# Fitting a minibinder to a helical face of a DDE-type integrase

How can a small protein cover exposed leucines while also accommodating the lysine and histidines among them? That was the problem posed by this site on a DDE-type integrase/transposase/recombinase from Pseudomonadota, possibly a single domain of the full protein. Nothing was measured in a lab: every structure and outcome here was computed.

Target sequence: DTHILHTIIIHSTTNLPLGRPYLSCAIDVHTRAIVGYYISMLPPSATTTLALLKNMLLRPSQNLPGGIPSLIVPDNGVEFKNTALSHICNHLKITIQPAQNRNPDNKPHIERFFGTLT

Starting minibinder, 78 residues: PLTVVVEVFRRDGERWVRVTPEDPSLPPQEVPVPEEGRPVILNIDGVEITLIRVRDYLVVFLEDGDNVNAAILRLPPQ

The two are predicted to dock like this:
């Protein structure tokens, strides 16, 4: 059996001099191609990962069919305390590494979205 | 903050999405379930809502400046 895994490394950096936004990139490990990016004035977080996932889903490619990776490897241990990210990854069968052992809940429910300001 | 309920329903044999803000001053918006590769973008009260079809799922992103939230729904059978 031959099985191609789509593994994406999320790398975030400040590419320019002081006062510049953060650039976060999703990079396909196999091809080294950038398959998604996100620019923010805020430091990378779990929100950054959601934005990258959206960017990937909107731009499918030969190296990432349907825009769906099989495995996400965050660079340097970015924290993933986002319940929405966990739900999406569970449904789309995306693994986040290095993931702590967590048992996913799989009960279906009516979905609600919240935009919040903090 | 914007709170919405996202529902999938049928109209004339087609699957549709209804996005209903909990704020009653904001009207609901309804669109057909998007086809794969043809996302639908809505704006409600300055929040950009992107509906993306992925296989048997609908992925919904809400963006308000640098704030991003999301959810996923399983679509009912055709």
């Amino acid at each position: 059996d031959t099985h191609i895994l789509h593994t994406i490394i999320i790398h975030s950096t400040t590419n320019l001099p002081l006062g510049r936004p953060y650039l976060s990139c999703a990079i396909d490990v196999h091809t080294r191609a950038i398959v998604g990016y996100y620019i923010s004035m805020l430091p990378p977080s779990a929100t950054t990962t959601l934005a990258l996932l959206k960017n990937m889903l909107l731009r499918p490619s030969q190296n990432l069919p349907g825009g769906i990776p099989s495995l996400i490897v965050p660079d340097n241990g970015v924290e993933f305390k986002n319940t929405a990210l966990s739900h999406i990854c569970n449904h789309l069968k995306i693994t986040i590494q290095p993931a702590q052992n967590r048992n996913p809940d799989n009960k279906p429910h009516i979905e609600r979205f919240f935009g919040t300001l903090t | 903050p914007l709170t919405v309920v996202v529902e999938v329903f049928r109209r004339d044999g087609e699957r549709w999405v209804r996005v209903t803000p909990e704020d009653p001053s904001l009207p609901p918006q309804e669109v057909p379930v998007p086809e794969e590769g043809r996302p639908v973008i809505l704006n409600i009260d300055g929040v950009e809502i992107t509906l993306i079809r992925v296989r048997d799922y609908l992925v919904v992103f809400l963006e308000d400046g640098d704030n991003v939230n999301a959810a996923i729904l399983r679509l009912p059978p055709q």

The binder met the target's helices mainly through strands 6, 7 and 8. Each step made a few swaps in the running best, and swap positions always refer to the binder.

## Outlying positions and the strand face

Step 1 swapped E to K at position 35, in a loop, and I to V at position 41, in strand 5. Neither original residue had a steady contact with the target. The calculation showed no preference, so the starting design remained the running best. The pose shifted, but the new side chains also stayed clear of the target.

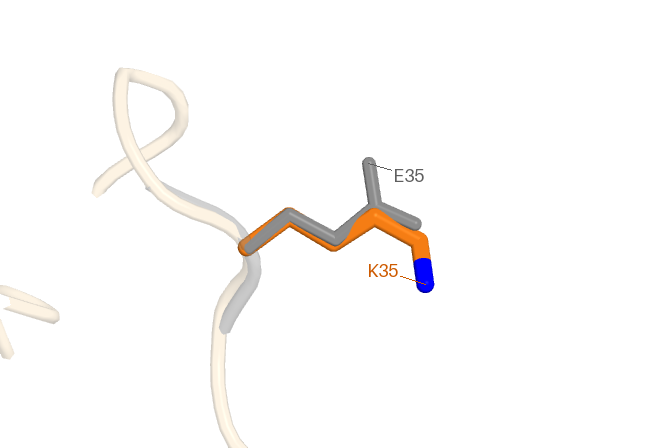
E to K at position 35, with the old binder laid onto the new pose, the old side chain gray, the new one orange and no target residue (blue in other close-ups) near enough to draw. These views use one predicted model apiece and draw its polar contacts as dashes; the text goes by what most predictions agree on, which may be fewer bonds.

Step 2 tried T to F at position 50, in strand 6, and A to V at position 70, in strand 8. The threonine had rested against target K54 and the alanine against target L50. The variant underperformed in silico and was dropped. It could not be placed reliably on the target. Enlarging both side chains may have crowded the interface, though neither swap could be blamed individually.

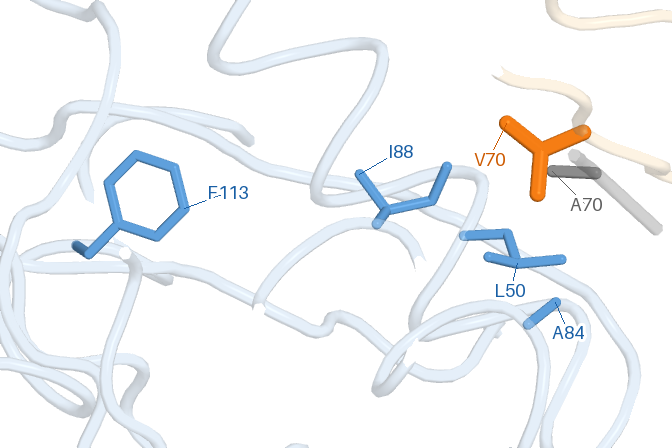
A to V at position 70, with target L50, A84, I88 and F113.

Step 3 paired E to P at position 7, a loop residue with no steady target contact, with Y to F at position 57, in strand 7, where the tyrosine lay against target H91. The modelled interface improved greatly, and this became the running best. In a shifted pose, binder F57 touched target L92 as well as H91, and binder T50 reached target L58. Binder P7 stayed off the target. Phenylalanine may suit the leucine's nonpolar surface, and proline may stiffen the loop, but their contributions were not separated.

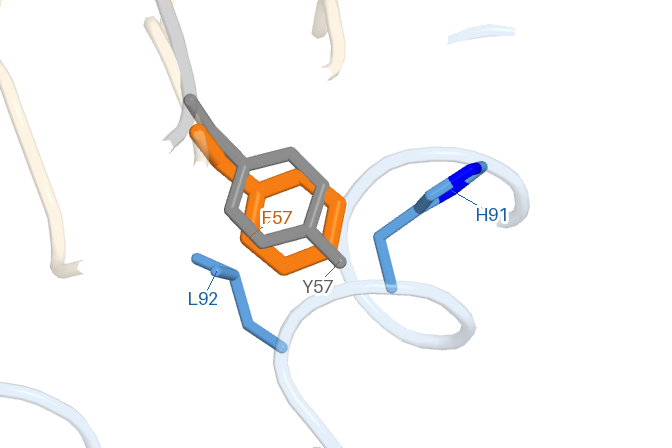
Y to F at position 57, with target H91 and L92.

## Around the target's K54

Step 4 made the swaps T to Y at position 50 and R to K at loop position 55. The threonine had contacted target K54 and L58, while the arginine only grazed target T2, I4, I68 and L92. The modelled interface was essentially unchanged, and neither swap was kept. The tyrosine covered the same residues as the threonine, the lysine found no steady partner, and binder E48 lost its salt bridge to target K54. An aromatic ring could evidently fit at position 50.

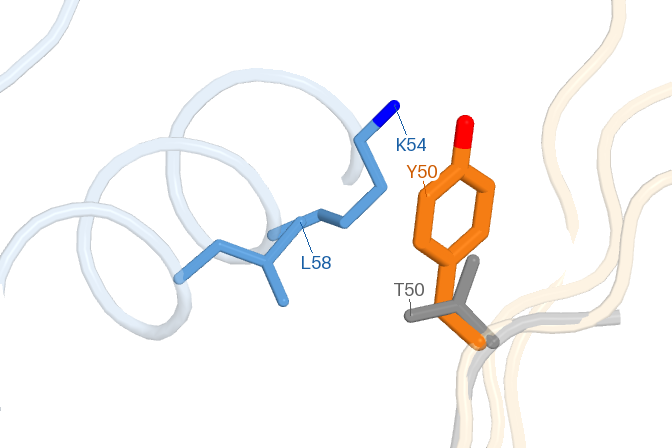
T to Y at position 50, with target K54 and L58.

Step 5 introduced E to M at position 48, in strand 6, and E to Q at position 63, in strand 7. Both glutamates had formed salt bridges with target K54. The variant performed on a par with the running best, which stayed. The methionine merely brushed the lysine, while the glutamine hydrogen-bonded to it. A neutral polar partner may be enough for a lysine that water can also reach.

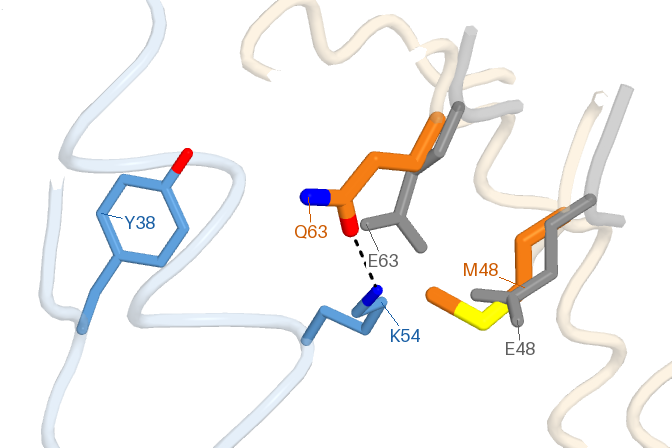
E to Q at position 63 and E to M at position 48, with target Y38 and K54.

Step 6 combined T to E at position 50, F to Y at position 61 and D to T at position 66. The threonine had touched target K54 and L58, and the loop aspartate target L42. The phenylalanine, in strand 7, had sat among target L50, L53, K54 and L57. The calculation neither favored nor disfavored the set, and it was not adopted.

Binder E50 took over a salt bridge to target K54 from binder E48, and binder T66 still met target L42. The tyrosine lay against target L50 and K54 and hydrogen-bonded to their backbone. Meanwhile binder I52 left target L57, and binder E63 stopped packing against the lysine. Polar gains may have offset lost packing.

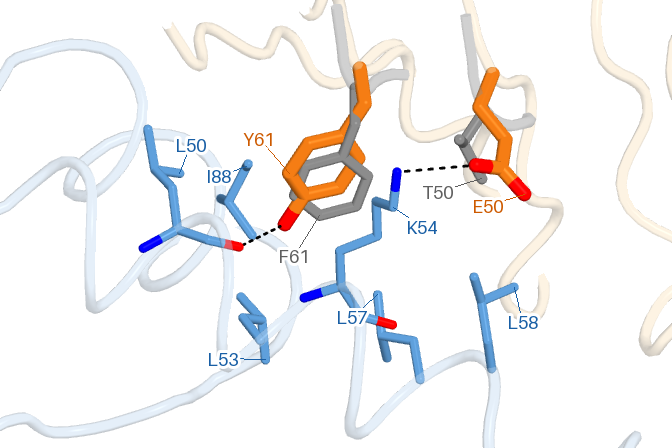
F to Y at position 61 and T to E at position 50, with target L50, L53, K54, L57, L58 and I88.

Step 7 changed P to Y at position 39, F to E at position 61 and E to W at position 63. The loop proline had leaned on target L58 and S61, the phenylalanine had covered the leucines around target K54, and the glutamate had paired with that lysine. This combination was strongly disfavored by the calculation and discarded. No trustworthy pose emerged. Putting a carboxylate among leucines was a plausible cause, since shedding its water is costly, but the two new rings could also have contributed.

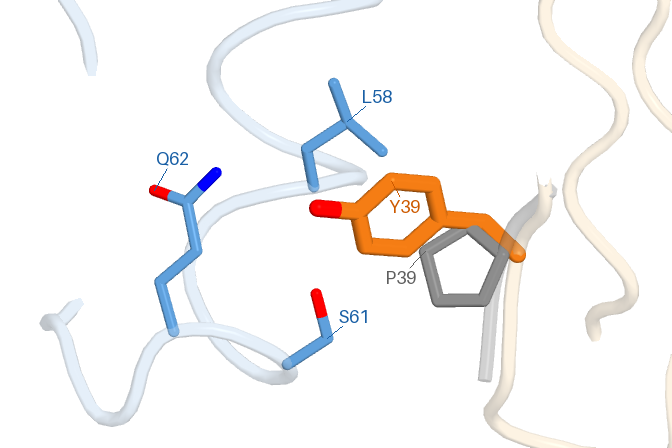
P to Y at position 39, with the variant laid onto the earlier pose beside target L58, S61 and Q62.

## Near the target's H91 and L58

Step 8 brought P to K at position 39, F to T at position 57 and I to V at position 72. The proline had met target L58 and S61, and the phenylalanine target H91 and L92. The isoleucine, in strand 8, had nestled against target H87, I88, H91 and L92. The modelled interface deteriorated, so the running best stood. The lysine kept only target L58, the threonine lost H91 and the valine lost L92. Binder D66 also left target L42. Shrinking neighboring side chains probably left the H91 helix poorly covered.

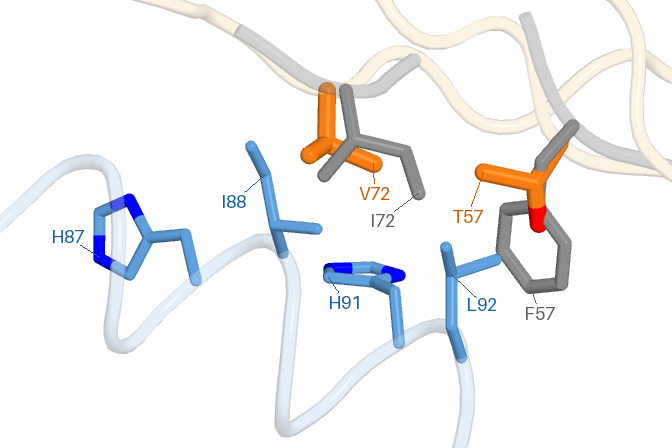
I to V at position 72 and F to T at position 57, with target H87, I88, H91 and L92.

Step 9 took P to Y at position 39, beside target L58 and S61, together with F to N at position 57, whose ring lay on target H91 and L92. The pair underperformed in silico and was set aside. The tyrosine preserved the proline's contacts, but the asparagine hardly reached either of the ring's partners. As in step 8, a small polar residue at 57 seemed the likelier problem, although both steps also removed the proline.

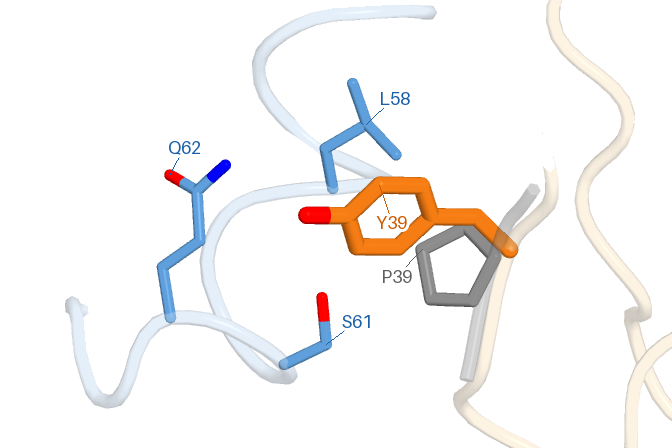
P to Y at position 39, with target L58, S61 and Q62.

Step 10 swapped E to Q at position 48, R to M at position 55 and I to L at position 72. These residues had, respectively, formed a salt bridge with target K54, skimmed target T2, I4, I68 and L92, and packed against target H87, I88, H91 and L92. No real difference emerged in the calculation, and nothing was carried forward. The glutamine only grazed target K54, and the methionine target T2. The leucine kept the isoleucine's partners except L92, suggesting some freedom in side-chain shape there.

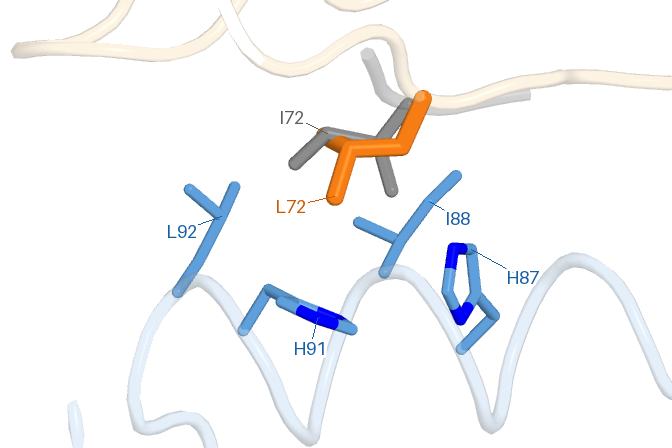
I to L at position 72, with target H87, I88, H91 and L92.

Step 11 tried F to Y at position 57, L to I at position 62 and E to D at position 63. The phenylalanine had contacted target H91 and L92, the leucine nothing steadily, and the glutamate target K54. The modelled interface held level, leaving the running best in place. The tyrosine retained both partners, the aspartate kept the salt bridge, and the isoleucine stayed off the target. Binder V68 gained a backbone hydrogen bond to target T47, while binder D66 lost target L42. Tyrosine's return without a penalty suggested that removing its hydroxyl did not alone explain step 3.

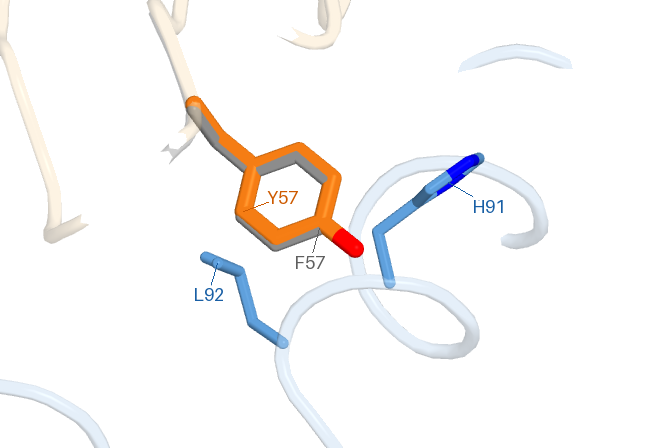
F to Y at position 57, with target H91 and L92.

## Strands 7 and 8 and their surroundings

Step 12 made the swaps V to I at position 4, G to R at position 37 and V to I at position 68. The first valine, in strand 1, had no steady target contact. The loop glycine had brushed target S61, and the strand 8 valine target T47, L50 and A51. In silico it was a tie, and the swaps were not retained. Binder I68 packed more fully against those same residues, binder R37 lay on target P60 and hydrogen-bonded to its backbone, and binder I4 stayed away. Extra contact at the rim apparently added little.

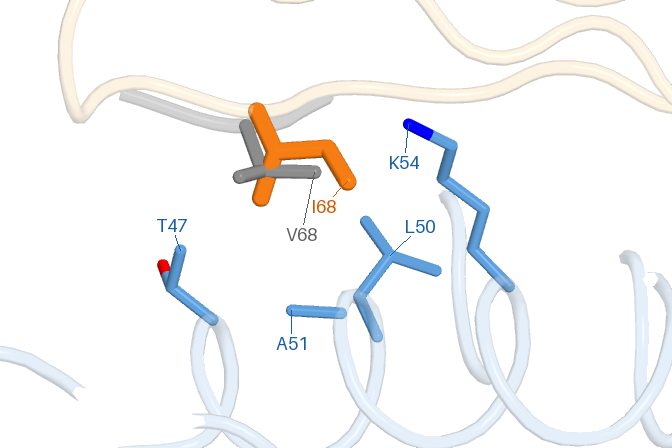
V to I at position 68, with target T47, L50, A51 and K54.

Step 13 combined E to K at position 36, F to Y at position 61 and I to V at position 72. The loop glutamate had hydrogen-bonded to target T2, the phenylalanine had covered target L50, L53, K54 and L57, and the isoleucine target H87, I88, H91 and L92. The calculation was indifferent, so the running best stayed.

The new lysine only skimmed target D1, and the valine kept just I88 and H91. The tyrosine hydrogen-bonded to the backbone of target L50 and K54, packing on both and on I88. Binder R55 gained a hydrogen bond to target L92's backbone, and binder A70 reached target I88. Gains and losses may have cancelled.

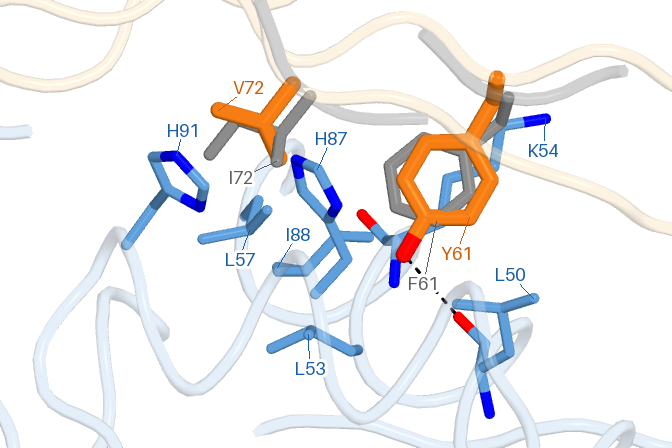
F to Y at position 61 and I to V at position 72, with target L50, L53, K54, L57, H87, I88 and H91.

Step 14 introduced I to V at position 41, D to N at loop position 45 and A to V at position 71, in strand 8. Only the alanine had touched the target, lightly, at I88. The variant outperformed the running best in silico and replaced it. None of the new residues contacted the target steadily, and binder D66 lost target L42, so contacts did not explain the gain. Valine's preference for strands might have steadied the sheet, but no swap was isolated.

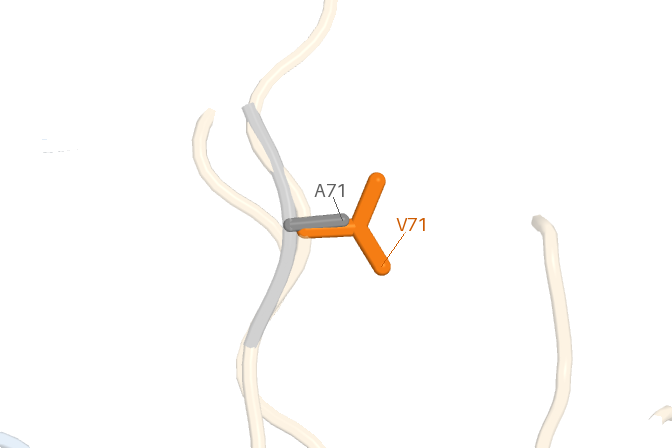
A to V at position 71, with no target residue near enough to draw.

Step 15 changed F to Y at position 61, E to G at position 63 and I to V at position 72. The phenylalanine had rested on target L53, K54 and L57, the glutamate had paired with K54, and the isoleucine had spanned target H87, I88, H91 and L92. The modelled interface neither improved nor deteriorated, and the set was left behind.

The tyrosine again packed on target L50 and K54 and bonded to their backbone, while the valine gave up L92. Target K54 found substitute partners in hydrogen bonds from binder T50 and the G63 backbone, and a salt bridge with binder D64. Binder G65's backbone also hydrogen-bonded to target Y38. This rearrangement probably compensated for the missing glutamate.

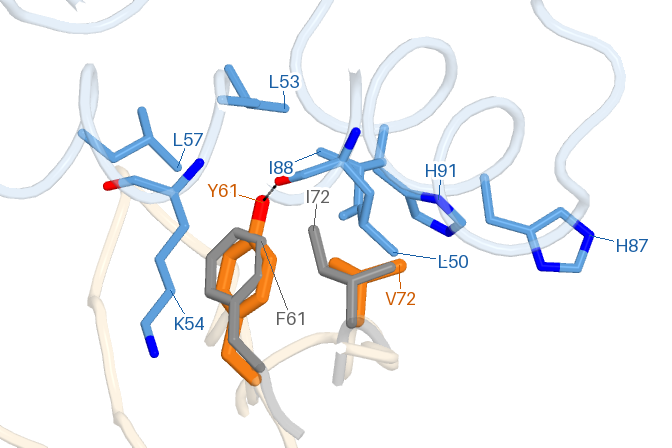
F to Y at position 61 and I to V at position 72, with target L50, L53, K54, L57, H87, I88 and H91.

Step 16 paired I to F at position 52, in strand 6, with F to Q at position 61. The isoleucine had packed against target L57 and L58, and the phenylalanine against target L53, K54 and L57. The modelled interface deteriorated sharply, and the variant was rejected. Its placement on the target was too uncertain to read contacts from. As in step 7, a polar side chain had replaced the ring at 61, though crowding at 52 could also have been responsible.

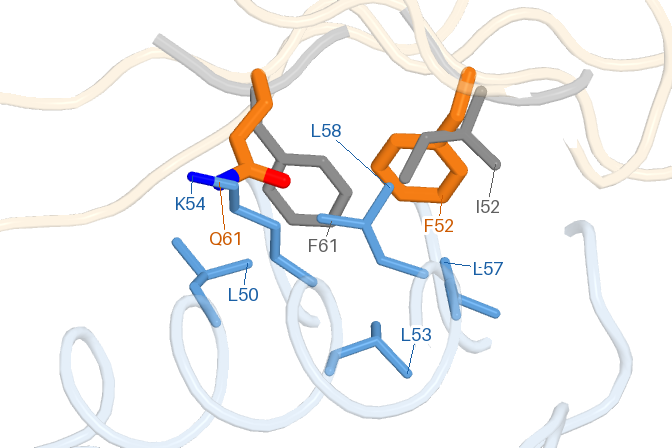
I to F at position 52 and F to Q at position 61, with the variant laid onto the earlier pose beside target L50, L53, K54, L57 and L58.

## What this target wants

The overall best came from step 14 and carried the swaps of steps 3 and 14. It far outperformed the start in silico, with a confidently predicted interface.

Final design: PLTVVVPVFRRDGERWVRVTPEDPSLPPQEVPVPEEGRPVVLNINGVEITLIRVRDFLVVFLEDGDNVNAVILRLPPQ

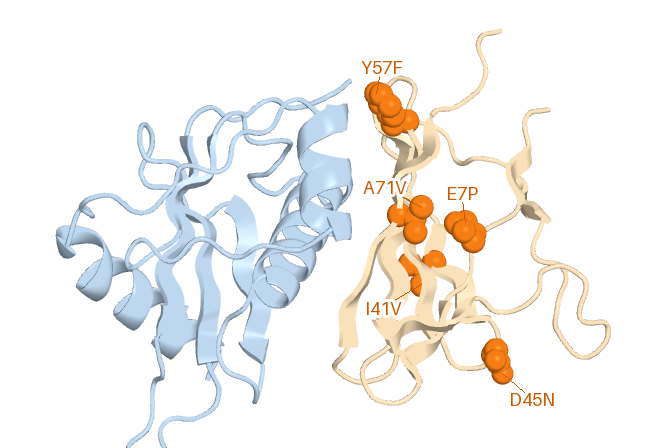
The final complex, with the target pale blue, the binder pale orange and side chains that differ from the start as orange spheres.

The predictions favored a nonpolar strand face with aromatic rings at binder positions 61, over target L53, K54 and L57, and 57, over target H91 and L92. Phenylalanine or tyrosine served at either. Around them, binder I52 covered target L57 and L58, V54 met target I68 and L92, V59 met target I88, and P39 leaned on target L58 and S61. Position 72 accepted isoleucine, leucine or valine against the H91 helix.

Target K54 had polar partners, binder E48 and E63 in the final design, but no particular salt bridge appeared essential. Binder position 50 tolerated threonine, tyrosine or glutamate, and added rim contacts brought no predicted gain. Both improvements included swaps away from the interface, so the binder's own fold may matter too.

The calculation disfavored variants with glutamate or glutamine at 61, small polar residues at 57, or joint enlargement of 50 and 70. Each came as part of a combination, so these are patterns to avoid rather than proven individual causes.